# Side-chain changes in an antibody Fv against a VOC domain-containing protein

The surface this Fv covers on its target, a VOC domain-containing protein, has mixed chemistry. It takes in two helices bearing charged and polar side chains, an exposed nonpolar stretch of strand, and loops containing glycine and glutamate.

Target sequence: MRAKIALITVLTNKISKMKNFYTEVLGFTIKSETDGYIELVNEGVRFAICTRHIMADITDNHESFAEEHKGQAFELAFPCASAEDVKSTYHELVSKGAIPIKEPATMPWGQTTAFFADPEGNIHEIFAD

Starting Fv: VH: QVQLVQSGAEVKKPGASVKVSCKASGYTFTDYIIHWVRQAPGQGLEWVGWIFPKLDLTFYAQKFRGRVTMTRDTSISTAYMELSRLRSDDTAVYYCAREDDEGFYPVMAYWGRGTLVTVSS VL: QAVLTQPPSVSGAPGQRVTISCTGSSSYNEAAFIVHWYQQLPGTAPKLLIYGSDNRASGVPDRFSGSKSGTSASLAITGLQAEDEADYYCQSYNPSLNGQVFGGGTQLTVL

Co-folded model of the target and the binder:
Amino acid sequence: MRAKIALITVLTNKISKMKNFYTEVLGFTIKSETDGYIELVNEGVRFAICTRHIMADITDNHESFAEEHKGQAFELAFPCASAEDVKSTYHELVSKGAIPIKEPATMPWGQTTAFFADPEGNIHEIFAD
Amino acid sequence: QVQLVQSGAEVKKPGASVKVSCKASGYTFTDYIIHWVRQAPGQGLEWVGWIFPKLDLTFYAQKFRGRVTMTRDTSISTAYMELSRLRSDDTAVYYCAREDDEGFYPVMAYWGRGTLVTVSS
Amino acid sequence: QAVLTQPPSVSGAPGQRVTISCTGSSSYNEAAFIVHWYQQLPGTAPKLLIYGSDNRASGVPDRFSGSKSGTSASLAITGLQAEDEADYYCQSYNPSLNGQVFGGGTQLTVL
């Protein structure tokens, strides 16, 4: 198989709160919406939010989708225009309800990054080169 | 229905510590941030901080850093706020409050009834 | 530090319109200035009225409205009623304090 990521799906037990965060705080536009599944407009790879209940149903009630997730296996990174934009964007996101994880800082590899969590507690970043 | 039941009134001496509890029911406890807000007699509201039970993540107002500790016990759906090195001006009603059901703003939609903490010699 | 300034009191007669201001200090910028409003009846816990500057919380009558211009916000109450007599607080995240802040509160008297 020649692997290519075609879709990223964020799982949740709180679809309405997650929808509102990704659209109103992060600024995504909804591409399509059905009960329990929301696809957002994103270039390059499809991006969606899905209830864990739907994943359980289609996997014959696999226990991985019934349990509360502990730890984080991956993260998402959202680009900003500049280091100054990372700083202003971080405070705007936090004022709108993003969970503050780490304030803007310049990393040893030269990027400026800041970290926040969504309503499920998934830690993601904003960055600039 | 969302309910936040707080522990009873406390009387403490200066220099002591107090631990106020907030037992949640009617929702999935780990999914929502709990804020702590205090109000001194005849005074306005003052934000102390919040805890996100899912991550055991806390965020304290600058004024209280070093004196406040917020914790939770997810097995009994209870959040705690502990304030140390108490002073007379820490006398206040201490509220816990949960965020809104569907919103994302850092607002306080459901409130406990408050816990009076009196600090006197 | 009070970084959100409210008038200490306002008054109005039944049926009138009153406004309560909430002005952010110079530590605010417009993009981060988002204001929420609470009503506190005597002897009770606060109640959320307005969030995100202009959205009514569930169950709040449409005679309550919020608005924002720059780093100044306003709560408007039309058709003033006796039960509106209460203390009103604004709240906003402050980037310099890196935390939530309440205004000093406004006591509304219905004449």
């Amino acid at each position: 198989m020649r692997a290519k990521i075609a879709l990223i799906t964020v799982l949740t037990n709180k679809i309405s709160k997650m929808k509102n965060f990704y659209t109103e705080v992060l600024g995504f536009t909804i591409k399509s919406e059905t009960d329990g599944y929301i696809e957002l407009v994103n270039e390059g790879v499809r991006f969606a939010i899905c209830t864990r209940h739907i994943m359980a149903d289609i996997t014959d009630n696999h226990e991985s989708f019934a349990e509360e997730h502990k730890g984080q296996a991956f993260e998402l990174a959202f680009p900003c225009a500049s280091a100054e934009d990372v700083k202003s964007t971080y405070h705007e996101l936090v004022s709108k309800g993003a969970i503050p994880i780490k304030e803007p800082a310049t990393m040893p590899w030269g990027q400026t990054t800041a970290f926040f969590a969504d309503p499920e507690g998934n830690i993601h970043e904003i960055f600039a080169d | 229905q969302v309910q936040l039941v707080q522990s009873g009134a406390e009387v403490k001496k200066p220099g002591a510590s107090v631990k106020v509890s907030c037992k949640a029911s009617g929702y999935t406890f780990t999914d929502y941030i709990i804020h702590w807000v205090r109000q001194a007699p005849g005074q306005g509201l003052e934000w102390v901080g919040w805890i996100f039970p899912k991550l055991d993540l806390t965020f304290y107002a600058q004024k209280f850093r070093g004196r406040v500790t917020m914790t939770r016990d997810t097995s009994i759906s209870t959040a705690y706020m502990e304030l140390s090195r108490l002073r007379s001006d820490d006398t206040a009603v201490y509220y816990c409050a949960r965020e809104d059901d569907e919103g994302f703003y850092p607002v306080m939609a459901y409130w406990g009834r408050g816990t009076l903490v009196t600090v006197s010699s | 530090q009070a970084v959100l300034t409210q008038p200490p009191s306002v008054s109005g007669a039944p049926g009138q319109r009153v406004t309560i201001s909430c002005t952010g200090s110079s530590s605010y910028n417009e993009a981060a200035f988002i204001v929420h409003w609470y009503q506190q009846l005597p002897g009770t816990a606060p109640k959320l009225l307005i969030y995100g500057s202009d959205n009514r919380a569930s169950g709040v009558p449409d005679r309550f409205s919020g608005s924002k211009s720059g780093t100044s916000a306003s709560l408007a109450i039309t058709g003033l009623q006796a039960e509106d007599e209460a203390d009103y607080y604004c709240q906003s995240y402050n980037p310099s304090l890196n935390g939530q802040v309440f205004g000093g509160g406004t006591q509304l008297t219905v004449l």

All structures here are modeled, and every effect on binding is a computed estimate that no experiment has tested. Numbering is sequential along each chain; binder residues carry VH or VL, and the others belong to the target.

At the start, VH I33, VH W50 and VH F52 gather around target I99. The VH CDR-H3 loop reaches the helix containing K17 and N20, while VL covers the helix around H91 and S95. Each trial modifies the incumbent, the best design so far, and is compared with it.

## Trial 1: VH F52D

VH F52D is predicted to bind far more weakly. The CDR-H2 phenylalanine lies against target I99 and G121, where the glycine's lack of a side chain lets a flat ring approach closely. With aspartate, the complex cannot be modeled reliably, so its contacts are unknown. The likely cost is replacing a broad nonpolar surface with a small charged group that prefers water. The starting design remains the incumbent.

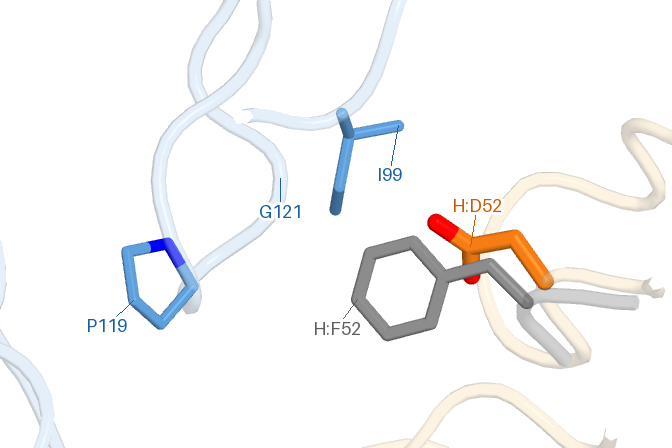
VH F52D laid onto the earlier pose, with the old side chain gray, the new one orange, and target I99, P119 and G121 blue. In every panel, a dashed line is a polar contact in that particular model; the text counts only contacts that most of the models share.

## Trial 2: VH K54H and VH F59N

With VH K54H and VH F59N, both in CDR-H2, predicted binding is about the same. Histidine keeps the hydrogen bond to the backbone of target E120 but loses lysine's salt bridge, and asparagine gives up the ring's contact with target P100.

Elsewhere, VH D31 gains a salt bridge to K14, and VL A32 meets H91 as VL Y93 lets go of it. These shifts may offset the losses, or the lost contacts may be worth little. Neither change is kept.

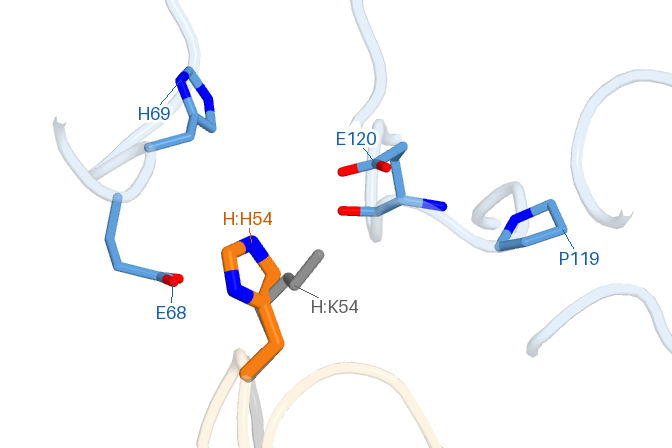
VH K54H beside target E68, H69, P119 and E120.

## Trial 3: VH L55N, VL I34T and VL P95N

Combining VH L55N, VL I34T and VL P95N is computed to be strongly unfavorable. In the incumbent, the leucine covers target G121, the isoleucine rests on S95 and K96, and the proline meets H91. The variant has no dependable pose. Making all three sites more polar plausibly strips away too much packing, though no single change can be blamed. The incumbent stays.

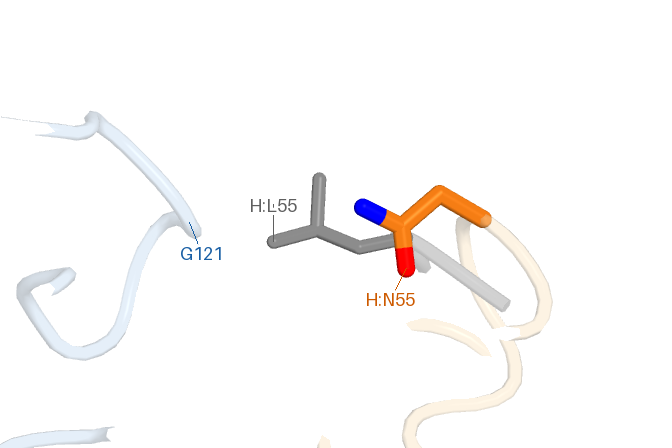
VH L55N superimposed on the earlier pose next to target G121.

## Trial 4: VH L57V, VL A32V and VL Q100F

Together, VH L57V, VL A32V and VL Q100F are expected to enhance affinity greatly. VH L57 only grazes the target strand from I99 to I101, whereas the shorter, branched valine settles against I101. In CDR-L1, valine turns alanine's glancing approach to H91 and S95 into packing against H91 and E92, with a backbone hydrogen bond to S95. In CDR-L3, phenylalanine just reaches V94, where glutamine has no lasting contact.

VH Y32 also picks up K17, and VH F59 picks up V94. A closer fit at several sites probably explains the gain, but the contributions cannot be separated. All three changes carry forward.

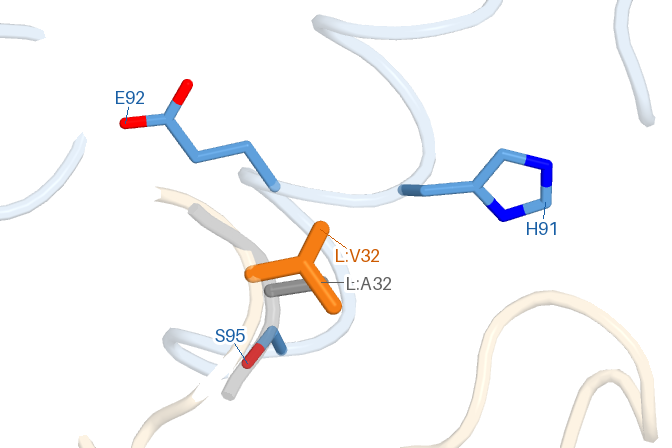
VL A32V with target H91, E92 and S95.

## Trial 5: VH F104P

Predicted binding is stronger with VH F104P. Proline keeps this CDR-H3 position against target N20, E24 and V25 but no longer reaches K96. VH E102 also loses its contact with S16, and VH G103 its backbone hydrogen bond to K17. The contacts therefore do not explain the gain; one possibility is that proline's restricted backbone favors a loop shape suited to binding. This variant becomes the incumbent.

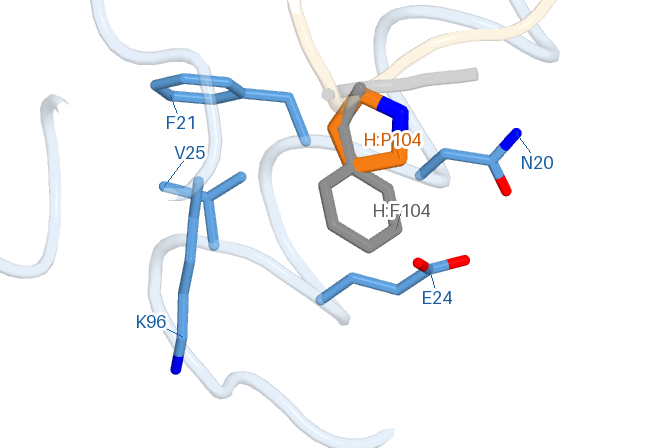
VH F104P among target N20, F21, E24, V25 and K96.

## Trial 6: VH D31E and VH E102R

The pair VH D31E and VH E102R is expected to reduce affinity. In CDR-H1, the longer glutamate still lies against target K14 and adds a salt bridge and a backbone hydrogen bond to it, but also brings negative charge near E68 and E120. Arginine reverses the charge at VH 102 while keeping the backbone hydrogen bond to N20.

VH W50 gains contact with I99, and VL V32 loses its bond to S95. Repulsion may outweigh the new salt bridge, or the arginine may be responsible. Both changes are dropped.

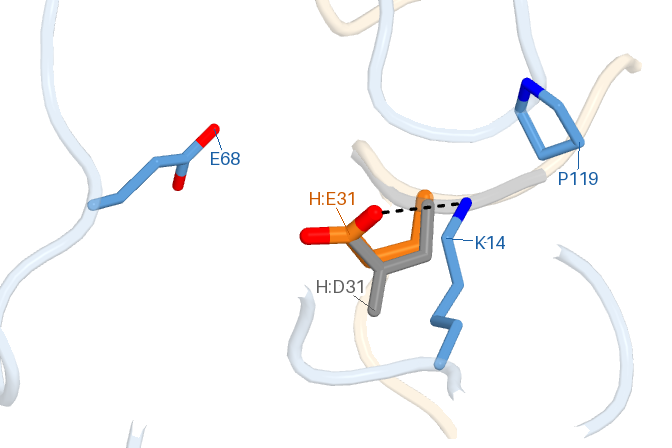
VH D31E near target K14, E68 and P119.

## Trial 7: VH P106I and VL F100W

The variant with VH P106I and VL F100W is predicted to bind more tightly. In CDR-H3, isoleucine keeps proline's contact with target G97 and extends to I99. Tryptophan lies against V94 and target P100, where the smaller phenylalanine only brushes V94.

VH W50 gains packing with I99 and the CDR-H3 contacts with S16 and K17 return, while VH F59 leaves V94 and VL V32 loses its bond to S95. Fuller coverage of the nonpolar patch is a reasonable explanation, with credit going to the pair. Both changes enter the incumbent.

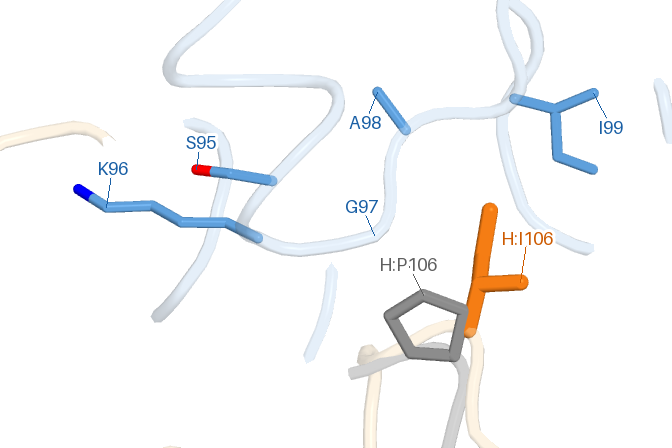
VH P106I along target S95, K96, G97, A98 and I99.

## Trial 8: VH V57T

VH V57T leaves predicted binding essentially unchanged. Threonine has valine's shape with a hydroxyl in place of a methyl, and it only skims target P100 and I101. Valine's firmer contact with I101 thus seems to be worth little by itself. The incumbent keeps valine.

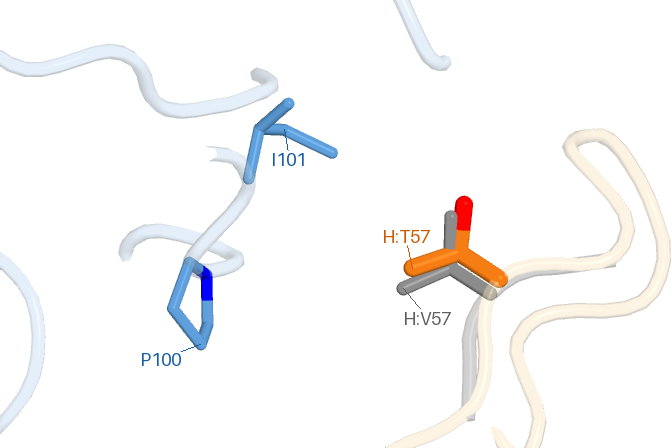
VH V57T beside target P100 and I101.

## Trial 9: VH K54N and VL I34E

Predicted binding is weaker with VH K54N and VL I34E. Asparagine retains the hydrogen bond to the backbone of target E120 but loses the salt bridge and packing there. Glutamate makes no stable contact where isoleucine rests on S95 and K96. Since trial 2 tolerates losing the same salt bridge, the VL change is the likelier cause, although it is not tested alone. Neither is adopted.

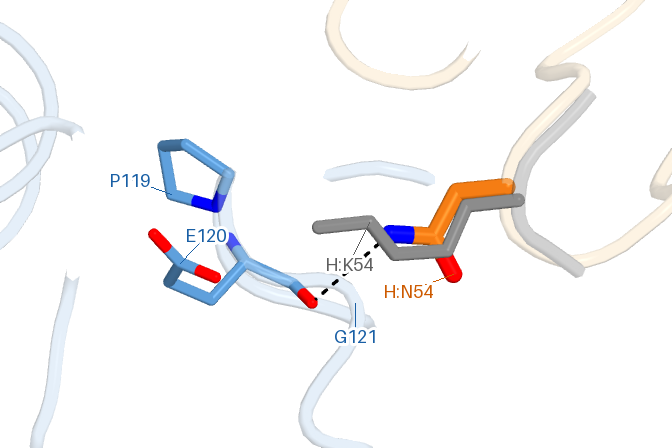
VH K54N by target P119, E120 and G121.

## Trial 10: VH P104F

VH P104F, which restores the starting residue, is computed to be highly unfavorable. Phenylalanine touches target N20, E24 and V25 just as proline does, but nearby VH I106 loses its hold on I99. This agrees in direction with trial 5 and suggests that proline helps position the rest of the loop, which may matter more now that isoleucine is present. Proline stays.

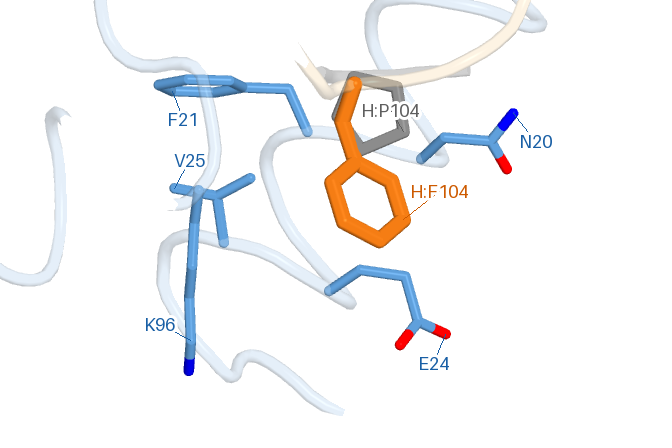
VH P104F with target N20, F21, E24, V25 and K96.

## Trial 11: VH I106L

VH I106L is computed to be roughly neutral. Leucine contacts target G97 and I99 as isoleucine does, so the site appears to accept either branching pattern in a nonpolar side chain of this size. Isoleucine is retained.

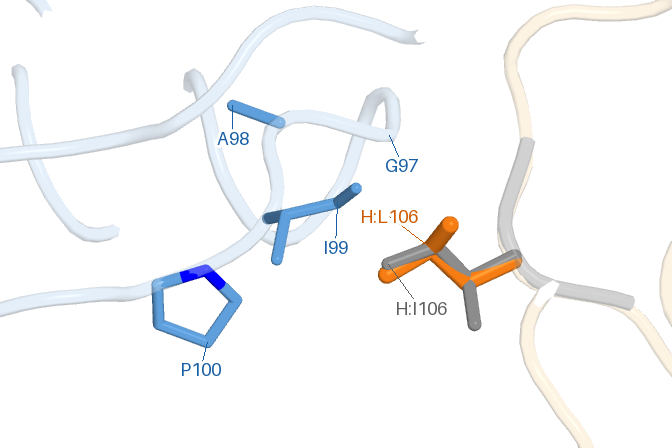
VH I106L next to target G97, A98, I99 and P100.

## Trial 12: VH K54H

On its own, VH K54H is expected to leave affinity about where it is. Lysine's salt bridge, hydrogen bond and packing with target E120 give way to faint contacts with E68, H69, E120 and G121. Lysine also sits near the positive K14, so relief of that repulsion may balance the loss. The incumbent is unchanged.

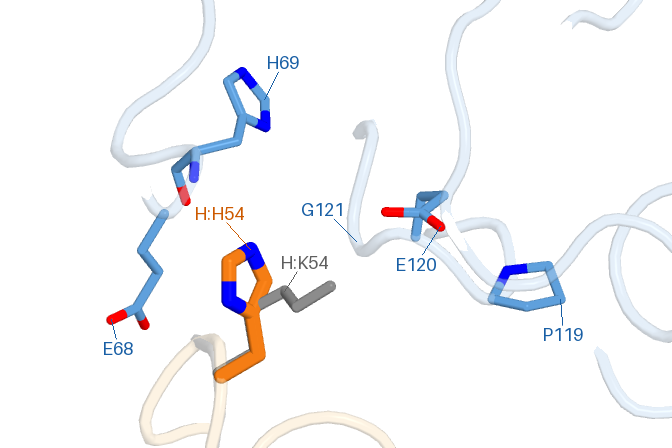
VH K54H amid target E68, H69, P119, E120 and G121.

## Trial 13: VL W100Y

With VL W100Y, the Fv is predicted to bind about as tightly as the incumbent. Tyrosine fails to maintain tryptophan's contacts with target V94 and P100. Meanwhile, VH E102 trades packing for a hydrogen bond at S16, and VH G103 loses its bond to K17. Tryptophan's contacts look dispensable, which hints that VH P106I matters more in trial 7 without proving it. Tryptophan remains.

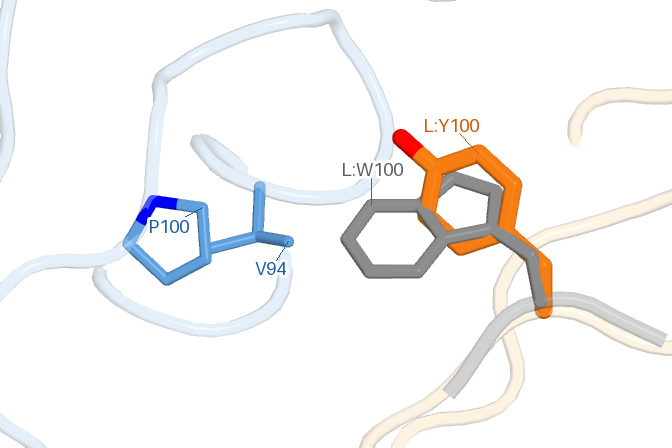
VL W100Y near target V94 and P100.

## Trial 14: VH G103T

VH G103T makes no appreciable difference to predicted binding. The hydrogen bond to target K17 comes from the backbone and survives the added side chain. VH P104 gains contact with F21 while VH Y32 loses contact with K17, possibly an even exchange. Glycine is kept.

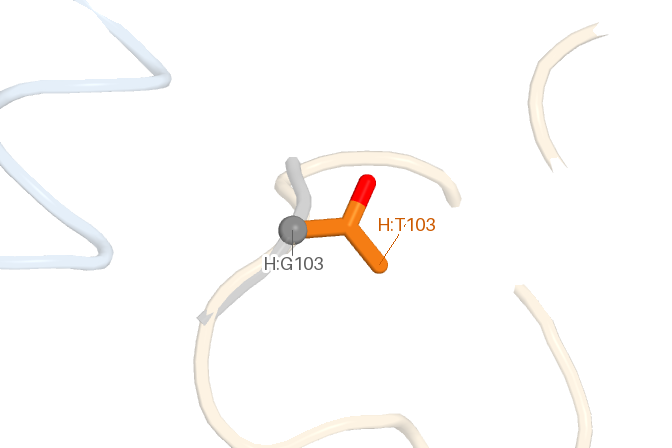
VH G103T, with no target residue close enough to be drawn.

## Trial 15: VH I33F and VL V32Y

VH I33F with VL V32Y is expected to reduce affinity sharply. Phenylalanine still touches target I99, but VH W50 and VH I106 both lose it, and VH K54 no longer packs against E120. Tyrosine keeps valine's contact with H91 but not E92. The larger rings may crowd the interface and hold their neighbors away, though their separate effects are unknown. Neither carries forward.

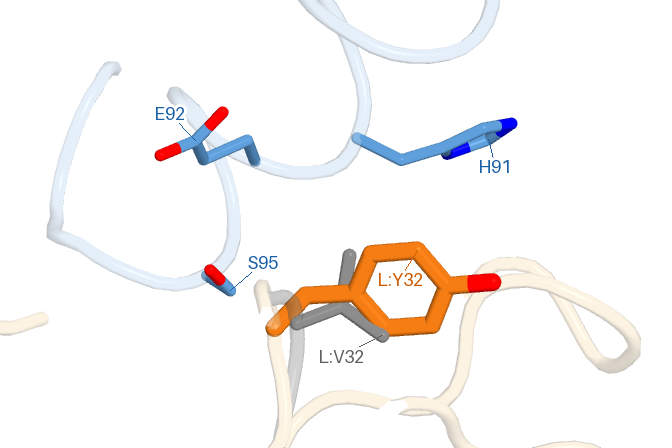
VL V32Y beside target H91, E92 and S95.

## Trial 16: VH T30P

Predicted binding holds about level with VH T30P. Proline removes the CDR-H1 threonine's hydrogen bond to target E68 and forms no lasting replacement. That bond probably adds little, perhaps because water can satisfy both partners. The incumbent stands.

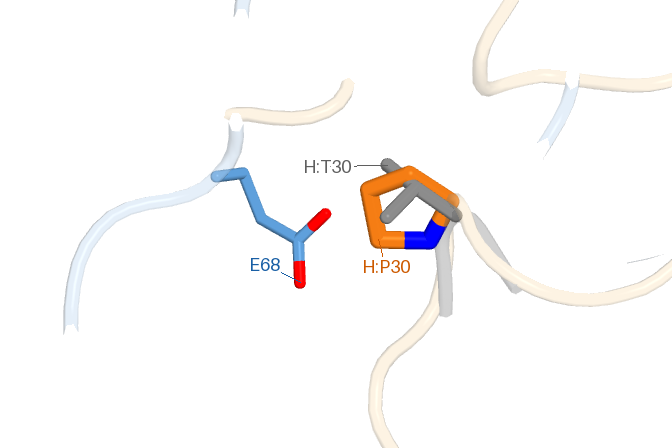
VH T30P near target E68.

## The resulting design

The best design overall is the one from trial 7, which is predicted to bind far more tightly than the start. It carries VH L57V, VH F104P, VH P106I, VL A32V and VL Q100W.

Final Fv: VH: QVQLVQSGAEVKKPGASVKVSCKASGYTFTDYIIHWVRQAPGQGLEWVGWIFPKLDVTFYAQKFRGRVTMTRDTSISTAYMELSRLRSDDTAVYYCAREDDEGPYIVMAYWGRGTLVTVSS VL: QAVLTQPPSVSGAPGQRVTISCTGSSSYNEAVFIVHWYQQLPGTAPKLLIYGSDNRASGVPDRFSGSKSGTSASLAITGLQAEDEADYYCQSYNPSLNGWVFGGGTQLTVL

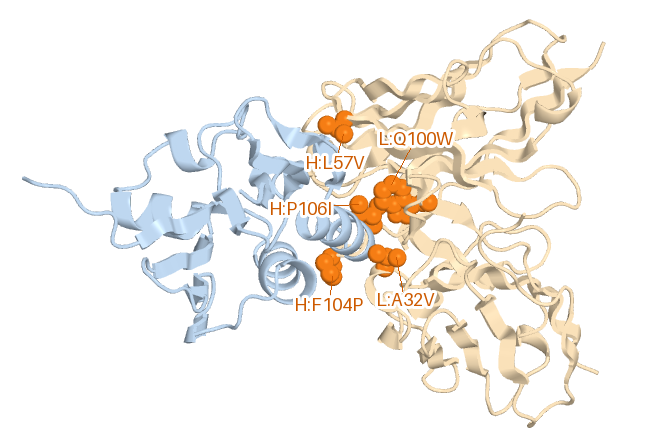
The final complex, with the target pale blue, the binder pale orange, and side chains that differ from the start as orange spheres.

## What this target wants from a binder

The predictions favor close nonpolar packing around target G97, I99 and G121. That means an aromatic ring at VH 52, isoleucine or leucine at VH 106, and retention of VH I33 and VH W50. Against the helix bearing N20, they favor proline over phenylalanine at VH 104, the only preference tested alone in both directions.

Along the helix from H91 to K96, the better-ranked designs use compact nonpolar residues, namely VL V32, VL I34 and VL P95, although that evidence comes from combined changes. There is more freedom at VH 30, VH 54, VH 57, VH 103 and VL 100, where the single replacements tried are computed to be about neutral.

The predictions argue against aspartate at VH 52, against making several packing residues polar at once, and against bulky rings at VH 33 and VL 32 together. They also suggest caution with added charge pairs: target K14 lies close to E68 and E120, so a side chain attracted to one can be repelled by its neighbors.